The target is a DUF2958 domain-containing protein from Alphaproteobacteria.

Target sequence: MQLVTAEILERLKLNNATKEGDHAPVVKFFTPWANATWLIVDIDKDDEDMMFGLCDLGLGEPELGYVLLSDLEDIRGPDDQHIERDLHFRGEHPISVYAHEARRARRVVAGD

Starting minibinder: LSVKTAREFGRLLGFDEPSEASIGLLLVFEAWFRVQSARVGKPYTAEEVYDYPAENYSLEAVRRELRRVDQ

In silico complex, binder last:
Amino acid sequence: MQLVTAEILERLKLNNATKEGDHAPVVKFFTPWANATWLIVDIDKDDEDMMFGLCDLGLGEPELGYVLLSDLEDIRGPDDQHIERDLHFRGEHPISVYAHEARRARRVVAGD
Amino acid sequence: LSVKTAREFGRLLGFDEPSEASIGLLLVFEAWFRVQSARVGKPYTAEEVYDYPAENYSLEAVRRELRRVDQ
């Protein structure tokens, strides 16, 4: 499946253009074979591979940071599984709200 | 990303023959740790990927998660 569609890319770039804003995440990615989750907020306007968001690697330490789109597209799990986009995800809060709750819960809590 | 680096990271953690699930998770860790390390000027190697968690995460949590996906 395509992780970042043209519509998602446009939204991610708009968030990047307003750098001081506390934007809602646009998209959620996850590993179907493990417990990793990403809530992606923006993508660099000059590098459409450089994403920023909240990441939970399943290690109890969710944190904001950067990850490359191409890396996520290349990763495979068992049985040729790949990282998936959550088609039911809606970013209903600013990313700071998700980050605060994730720190308390020690995992990303995203409308599950 | 490098499966070779992911396997070396696994070996440094005590996993000599990681499963397909463990390799997939080690690549997820590499994707995150490598980018964070690069942003602070650290080179991309298995030892640097290993050192980033040792400085910023519990290595026991990393080992526990790798064992969990193997089950």

The structures here are computed rather than measured, so read every effect on binding as a prediction.

The first candidate mutates the binder's tryptophan 32 to histidine and alanine 61 to aspartate. Trp32, in helix 2, lies across the target's Cys55, Leu57 and the stretch from Glu63 to Val67, and hydrogen bonds to Glu63. Ala61, in helix 4, only grazes the target's Leu59.

Computed binding goes up, and the pair becomes the baseline. His32 keeps the hydrogen bond and still rests against the target's Cys55, Leu57 and Glu63, while Asp61 stays at the margin. The binder's Glu20 also gains a hydrogen bond to the backbone of target Asp79. A smaller, more polar ring may suit this partly acidic surface, though either mutation could be responsible.

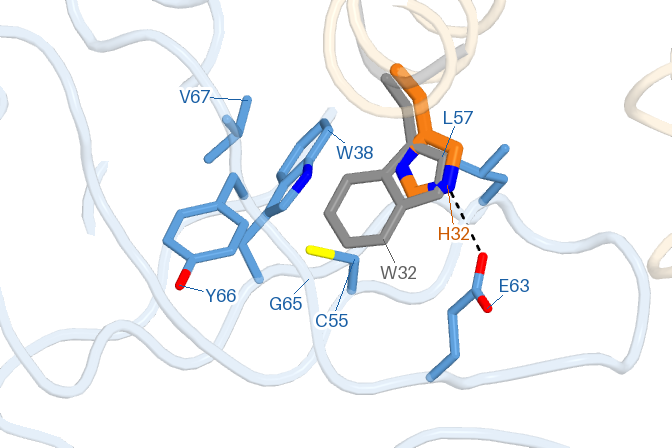
Tryptophan 32 to histidine, with the old side chain in gray, the new one in orange and target residues, including Cys55, Leu57 and Glu63, in blue. Here and below, any dashes link polar atoms that lie close in one sampled model; the description keeps to bonds found in a majority of the models.

Next come leucine 12 to phenylalanine and tyrosine 57 to phenylalanine. Leu12, in helix 1, has no lasting contact with the target. The binder's Tyr57, in a loop, sits against target Leu57, Leu59 and Glu61 and hydrogen bonds to Glu63.

The calculation strongly favors this candidate, and both mutations are carried forward. Phe12 remains off the interface, and Phe57 keeps the target's Leu59 and Glu61. The binder's Val40 now reaches target Leu68, while its His32 and Arg39 let go of Glu63 and Tyr66, respectively. The hydrogen bonds to Glu63 appear dispensable. A fully nonpolar ring may fit better here, or Phe12 may steady the binder's fold.

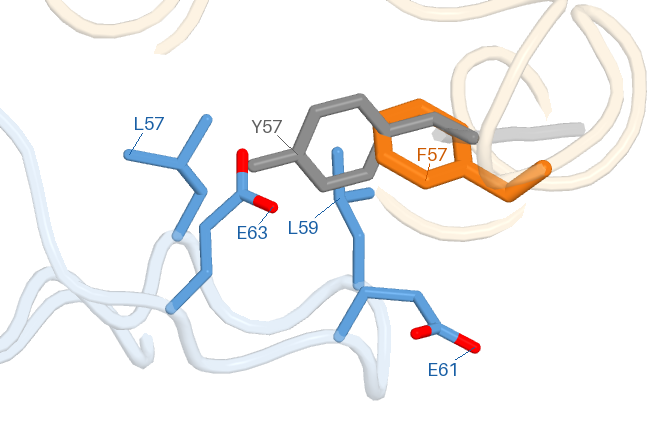
Tyrosine 57 to phenylalanine, beside the target's Leu57, Leu59, Glu61 and Glu63.

In helix 4, the following candidate changes glutamate 65 to valine. Glu65 hydrogen bonds to the target's Asn35 and leans on Leu59.

The result is much less likely to bind, by the model. Val65 still touches target Leu59 but cannot hydrogen bond to Asn35. Losing that polar link is a plausible cause, and valine's branched side chain is also less at home in a helix.

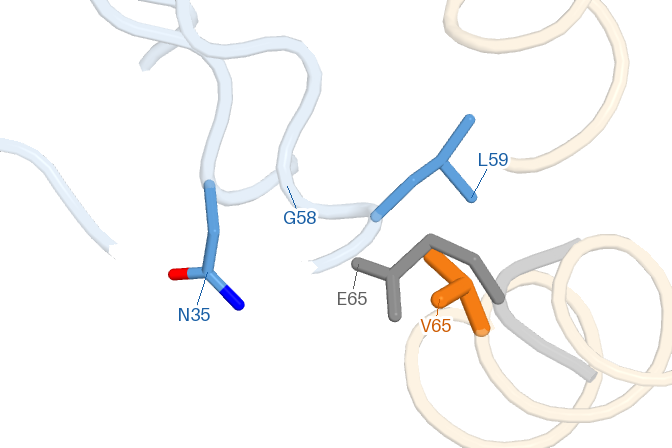
Glutamate 65 to valine, near the target's Asn35, Gly58 and Leu59.

Histidine 32 to leucine is then paired with arginine 68 to tryptophan. In the baseline, His32 contacts the target's Cys55 and Leu57, while Arg68, in helix 4, just brushes the target's Ala34 and Asn35.

Computed binding falls sharply. The model cannot place this binder with confidence, so there are no new contacts to interpret. Position 32 may need a flat ring, or tryptophan may be too bulky at 68, but this pair cannot distinguish the two.

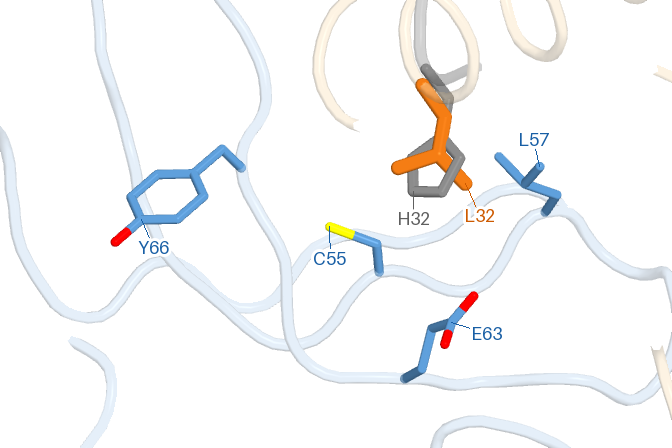
Histidine 32 to leucine, with the target's Cys55, Leu57, Glu63 and Tyr66.

At the binder's N-terminus, one candidate mutates leucine 1 to methionine. Leu1 nestles against the target's Asp71 and Ile75.

This is computed to be highly unfavorable. Met1 finds no stable contact with the target. Both side chains are hydrophobic, but leucine's compact, branched shape probably settles against Ile75 more readily than the flexible methionine does.

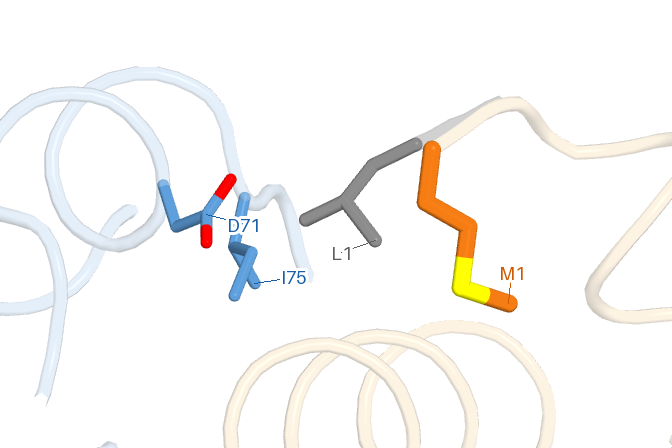
Leucine 1 to methionine, shown with the target's Asp71 and Ile75.

Another candidate combines glutamine 36 to glutamate with tyrosine 52 to leucine. Gln36, in helix 2, hydrogen bonds to the backbone of the target's Tyr66. Tyr52, in helix 3, makes no regular contact with the target.

The pair is heavily disfavored by the calculation. Neither new residue holds on to the target. The binder's His32, Phe33 and Val40 lose target Cys55, Leu57 and Leu68, respectively, although its Arg39 regains Tyr66. Glutamate lacks glutamine's hydrogen bond donor, but these scattered shifts could also mean that Tyr52 helps support the binder's shape.

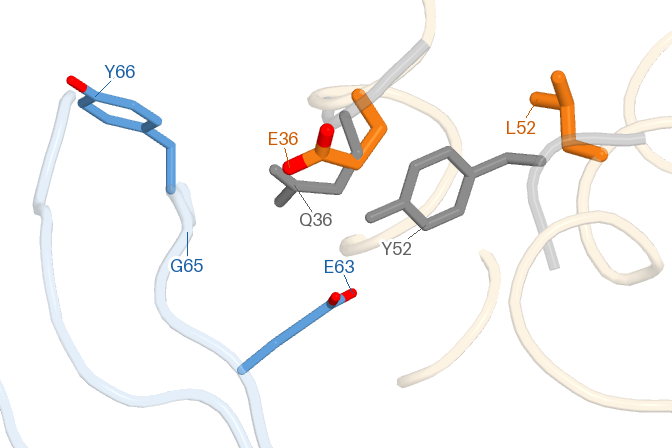
Glutamine 36 to glutamate and tyrosine 52 to leucine, with the target's Glu63, Gly65 and Tyr66.

Returning to helix 4, the next mutation is aspartate 61 to tryptophan. Asp61 makes only glancing contact with the target's Leu59.

By the model, binding becomes far less likely. Trp61 does reach the target's Glu61, but the binder's Val40 slips off Leu68. A large ring may be awkward at this polar edge, and it removes a negative charge from the neighborhood of target Arg106.

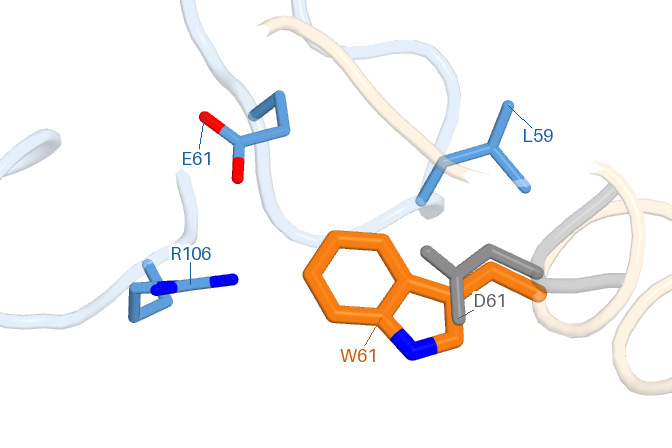
Aspartate 61 to tryptophan, near the target's Leu59, Glu61 and Arg106.

Two helix 2 mutations come together next: alanine 21 to leucine and leucine 27 to valine. Ala21 sits against the target's Pro78, and Leu27 against its Ile75.

Computed binding drops steeply, and no reliable bound arrangement emerges. Leucine could crowd Pro78, or the shorter valine could fall short of Ile75. Both explanations remain guesses.

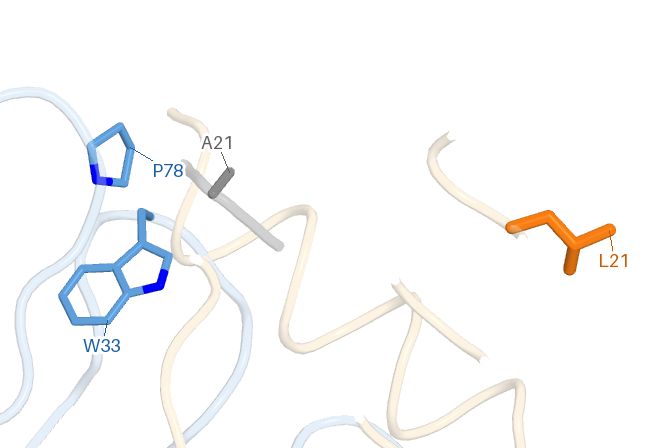
Alanine 21 to leucine, with the variant overlaid on the baseline's pose beside the target's Trp33 and Pro78.

The following candidate takes glutamate 20 to tyrosine and asparagine 56 to glycine. Glu20, in helix 2, rests on the target's Pro78 and hydrogen bonds to the backbone of Asp79, despite their shared negative charge. Asn56, in helix 3, skims the target's Glu61 and Glu63.

The calculation disfavors this by a wide margin. Tyr20 keeps the contact with target Pro78 but loses the hydrogen bond, and Gly56 only grazes Glu61. Any relief from charge repulsion seems outweighed, perhaps by the lost bond or by glycine loosening the helix.

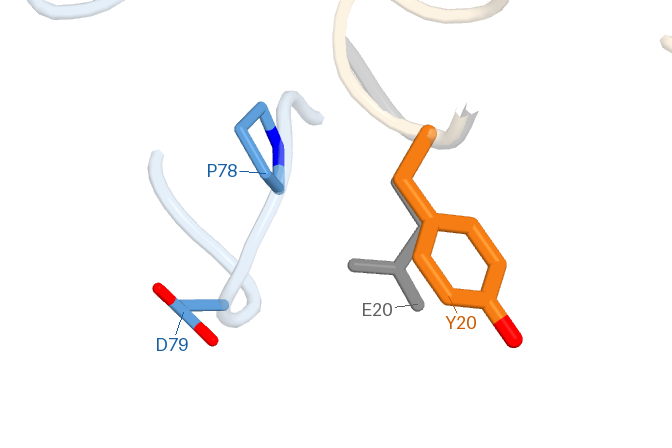
Glutamate 20 to tyrosine, against the target's Pro78 and Asp79.

Leucine 1 to glutamate and arginine 34 to glutamate are tried together. Leu1 touches the target's Asp71 and Ile75, and Arg34, in helix 2, forms a salt bridge with that same Asp71.

This candidate is far less likely to bind, by the model. Neither glutamate keeps a steady hold on the target. The binder's Phe57 picks up target Leu57, while its Val40 loses Leu68. Asp71 probably repels the new negative charges, and both a salt bridge and a hydrophobic contact are gone, so the cost cannot be assigned to one mutation.

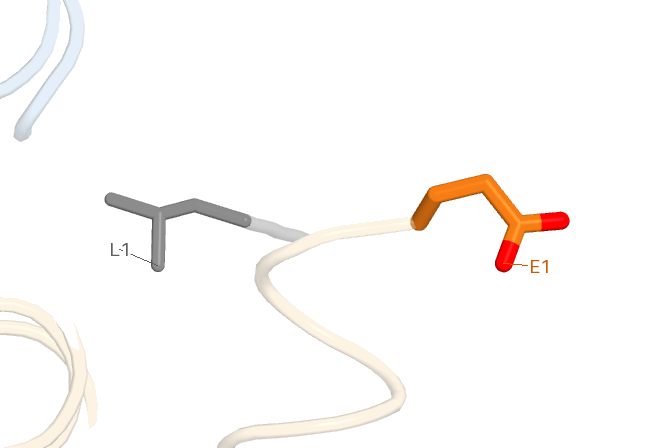
Leucine 1 to glutamate, with the baseline binder overlaid on the new pose and no target residue near enough to draw.

A single mutation follows, alanine 31 to valine. Ala31 sits in helix 2, directly against the target's Asp71.

The change is computed to be strongly unfavorable. Val31 touches both Asp71 and Ile75 on the target, but the binder's Leu1 loses Asp71 and its Val40 loses Leu68. New contacts from binder Arg39 to Tyr66 and from Phe57 to target Leu57 do not compensate. The space probably fits only a small side chain, with anything larger nudging the helix out of place.

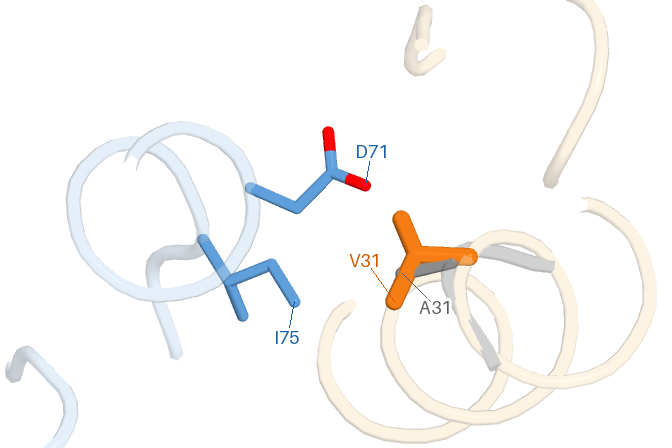
Alanine 31 to valine, facing the target's Asp71 and Ile75.

The next candidate shortens glutamine 36 to asparagine. Gln36 supplies the hydrogen bond to the backbone of target Tyr66.

Computed binding goes down. Asn36 preserves that bond and also presses against Tyr66, and the binder's Val35 gains target Met50. However, binder Glu20 loses its bond to Asp79, and Val40 leaves Leu68. The shorter side chain may shift the helix as it reaches for its partner, at a cost elsewhere.

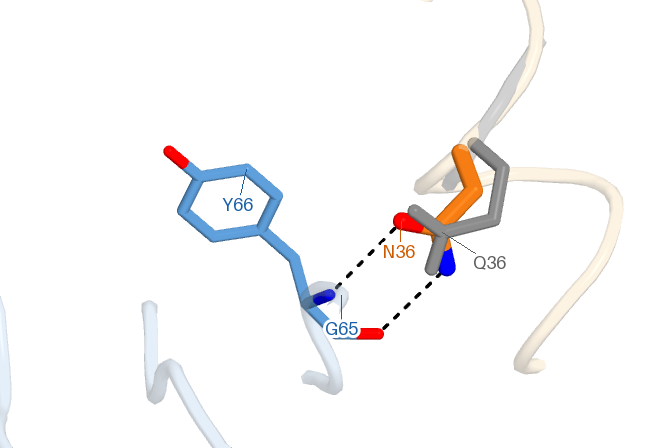
Glutamine 36 to asparagine, alongside the target's Gly65 and Tyr66.

Also in helix 2, phenylalanine 33 to leucine is tested alone. The ring of Phe33 lies against the target's Leu57.

The calculation strongly disfavors it. Leu33 makes no lasting contact with the target, and the binder's His32 and Val40 lose Cys55 and Leu68. Binder residues Val35, Arg39 and Phe57 gain target Met50, Tyr66 and Leu57, respectively. The smaller leucine probably leaves a gap in the hydrophobic cluster around the target's Leu57.

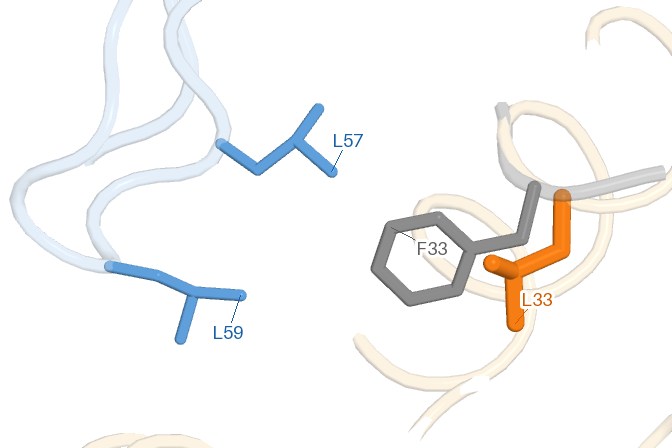
Phenylalanine 33 to leucine, near the target's Leu57 and Leu59.

Another pairing is glutamate 20 to glutamine with asparagine 56 to aspartate. As before, Glu20 meets the target's Pro78 and the backbone of Asp79, while Asn56 lightly touches the target's Glu61 and Glu63.

Computed binding is much lower. Gln20 stays on target Pro78 without the hydrogen bond, and the binder's Val40 loses Leu68. Asp56 brings a negative charge close to target Glu61, which may be the problem. Both candidates that replace Glu20 also replace Asn56, so neither position's role is isolated.

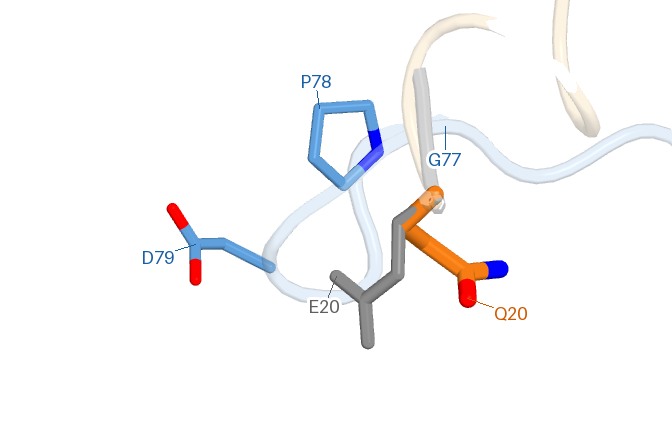
Glutamate 20 to glutamine, with the target's Gly77, Pro78 and Asp79.

In helix 3, a candidate mutates proline 53 to phenylalanine. Pro53 has no consistent contact with the target.

This binder is more likely to bind, by the model, and becomes the baseline. Phe53 settles onto the target's Leu57 and Leu59, and the binder's Phe57 regains target Leu57. In exchange, binder Phe33 gives up that leucine, His32 loses Cys55, and Glu20 loses its bond to Asp79. Covering these hydrophobic residues with another ring probably outweighs the losses, and removing proline may also help the helix.

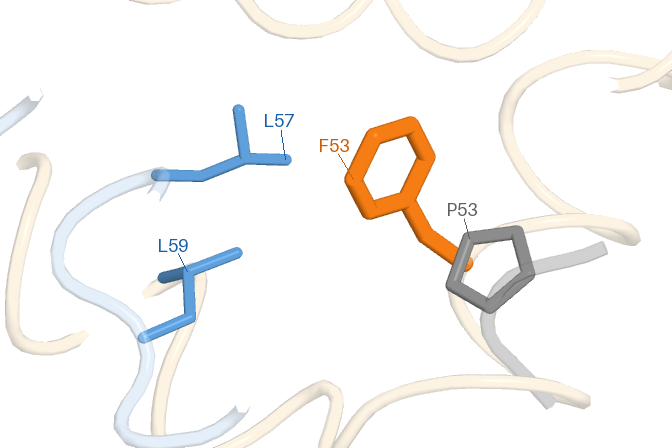
Proline 53 to phenylalanine, beside the target's Leu57 and Leu59.

On this baseline, glutamine 36 to glutamate is tried by itself. Gln36 still hydrogen bonds to the backbone of target Tyr66.

Computed binding is essentially unchanged, and the baseline keeps its glutamine. Glu36 loses the bond and only brushes the target's Gly65 and Tyr66, so that bond seems to matter little here. This casts suspicion on tyrosine 52 to leucine in the earlier pair, although the baseline has changed since then.

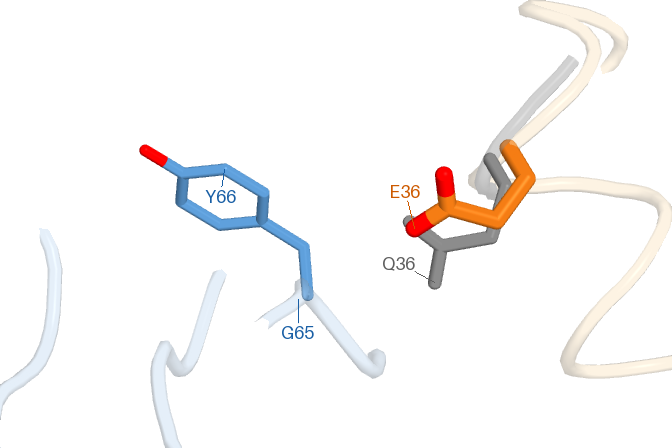
Glutamine 36 to glutamate, next to the target's Gly65 and Tyr66.

The best design overall carries five mutations: leucine 12 to phenylalanine, tryptophan 32 to histidine, proline 53 to phenylalanine, tyrosine 57 to phenylalanine and alanine 61 to aspartate. By the model, it is far more likely to bind than the starting design, and its interface is confidently predicted. In this complex, the binder's Asp61 forms a salt bridge with target Arg106.

Final sequence: LSVKTAREFGRFLGFDEPSEASIGLLLVFEAHFRVQSARVGKPYTAEEVYDYFAENFSLEDVRRELRRVDQ

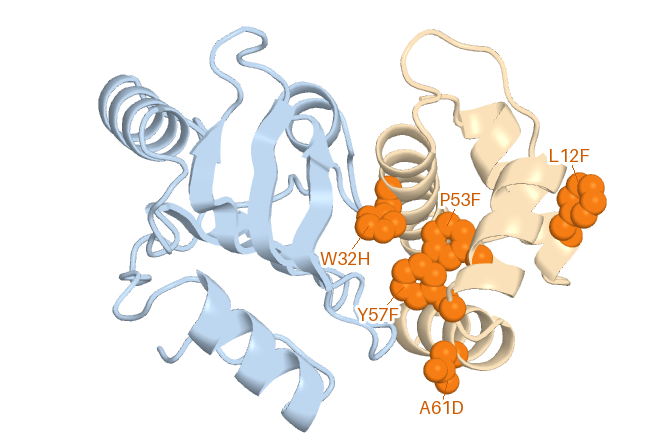
The whole final complex, with the target in pale blue, the binder in pale orange and the mutated side chains as orange spheres.

The predictions favor a binder that covers the target's Leu57 and Leu59 with aromatic side chains, here Phe29, His32, Phe53 and Phe57, with phenylalanine also preferred to leucine at nearby position 33. Around the target's Asp71 and Ile75, they favor a close fit, with leucine at binder position 1 and a small alanine at 31. The binder's Leu27 and Val28 add packing on Ile75, Val35 and Val40 cover target Leu68, and Ala21 meets Pro78.

Among polar contacts, the clearest support is for the binder's Glu65, hydrogen bonded to target Asn35. Binder Arg34 and Asp61 complement the charges of target Asp71 and Arg106, while position 36 tolerates glutamate, at least alongside Phe53. The calculations argue against extra bulk at binder positions 31 and 61, against asparagine at 36 and, less certainly, against negative charges facing the target's Asp71 or Glu61.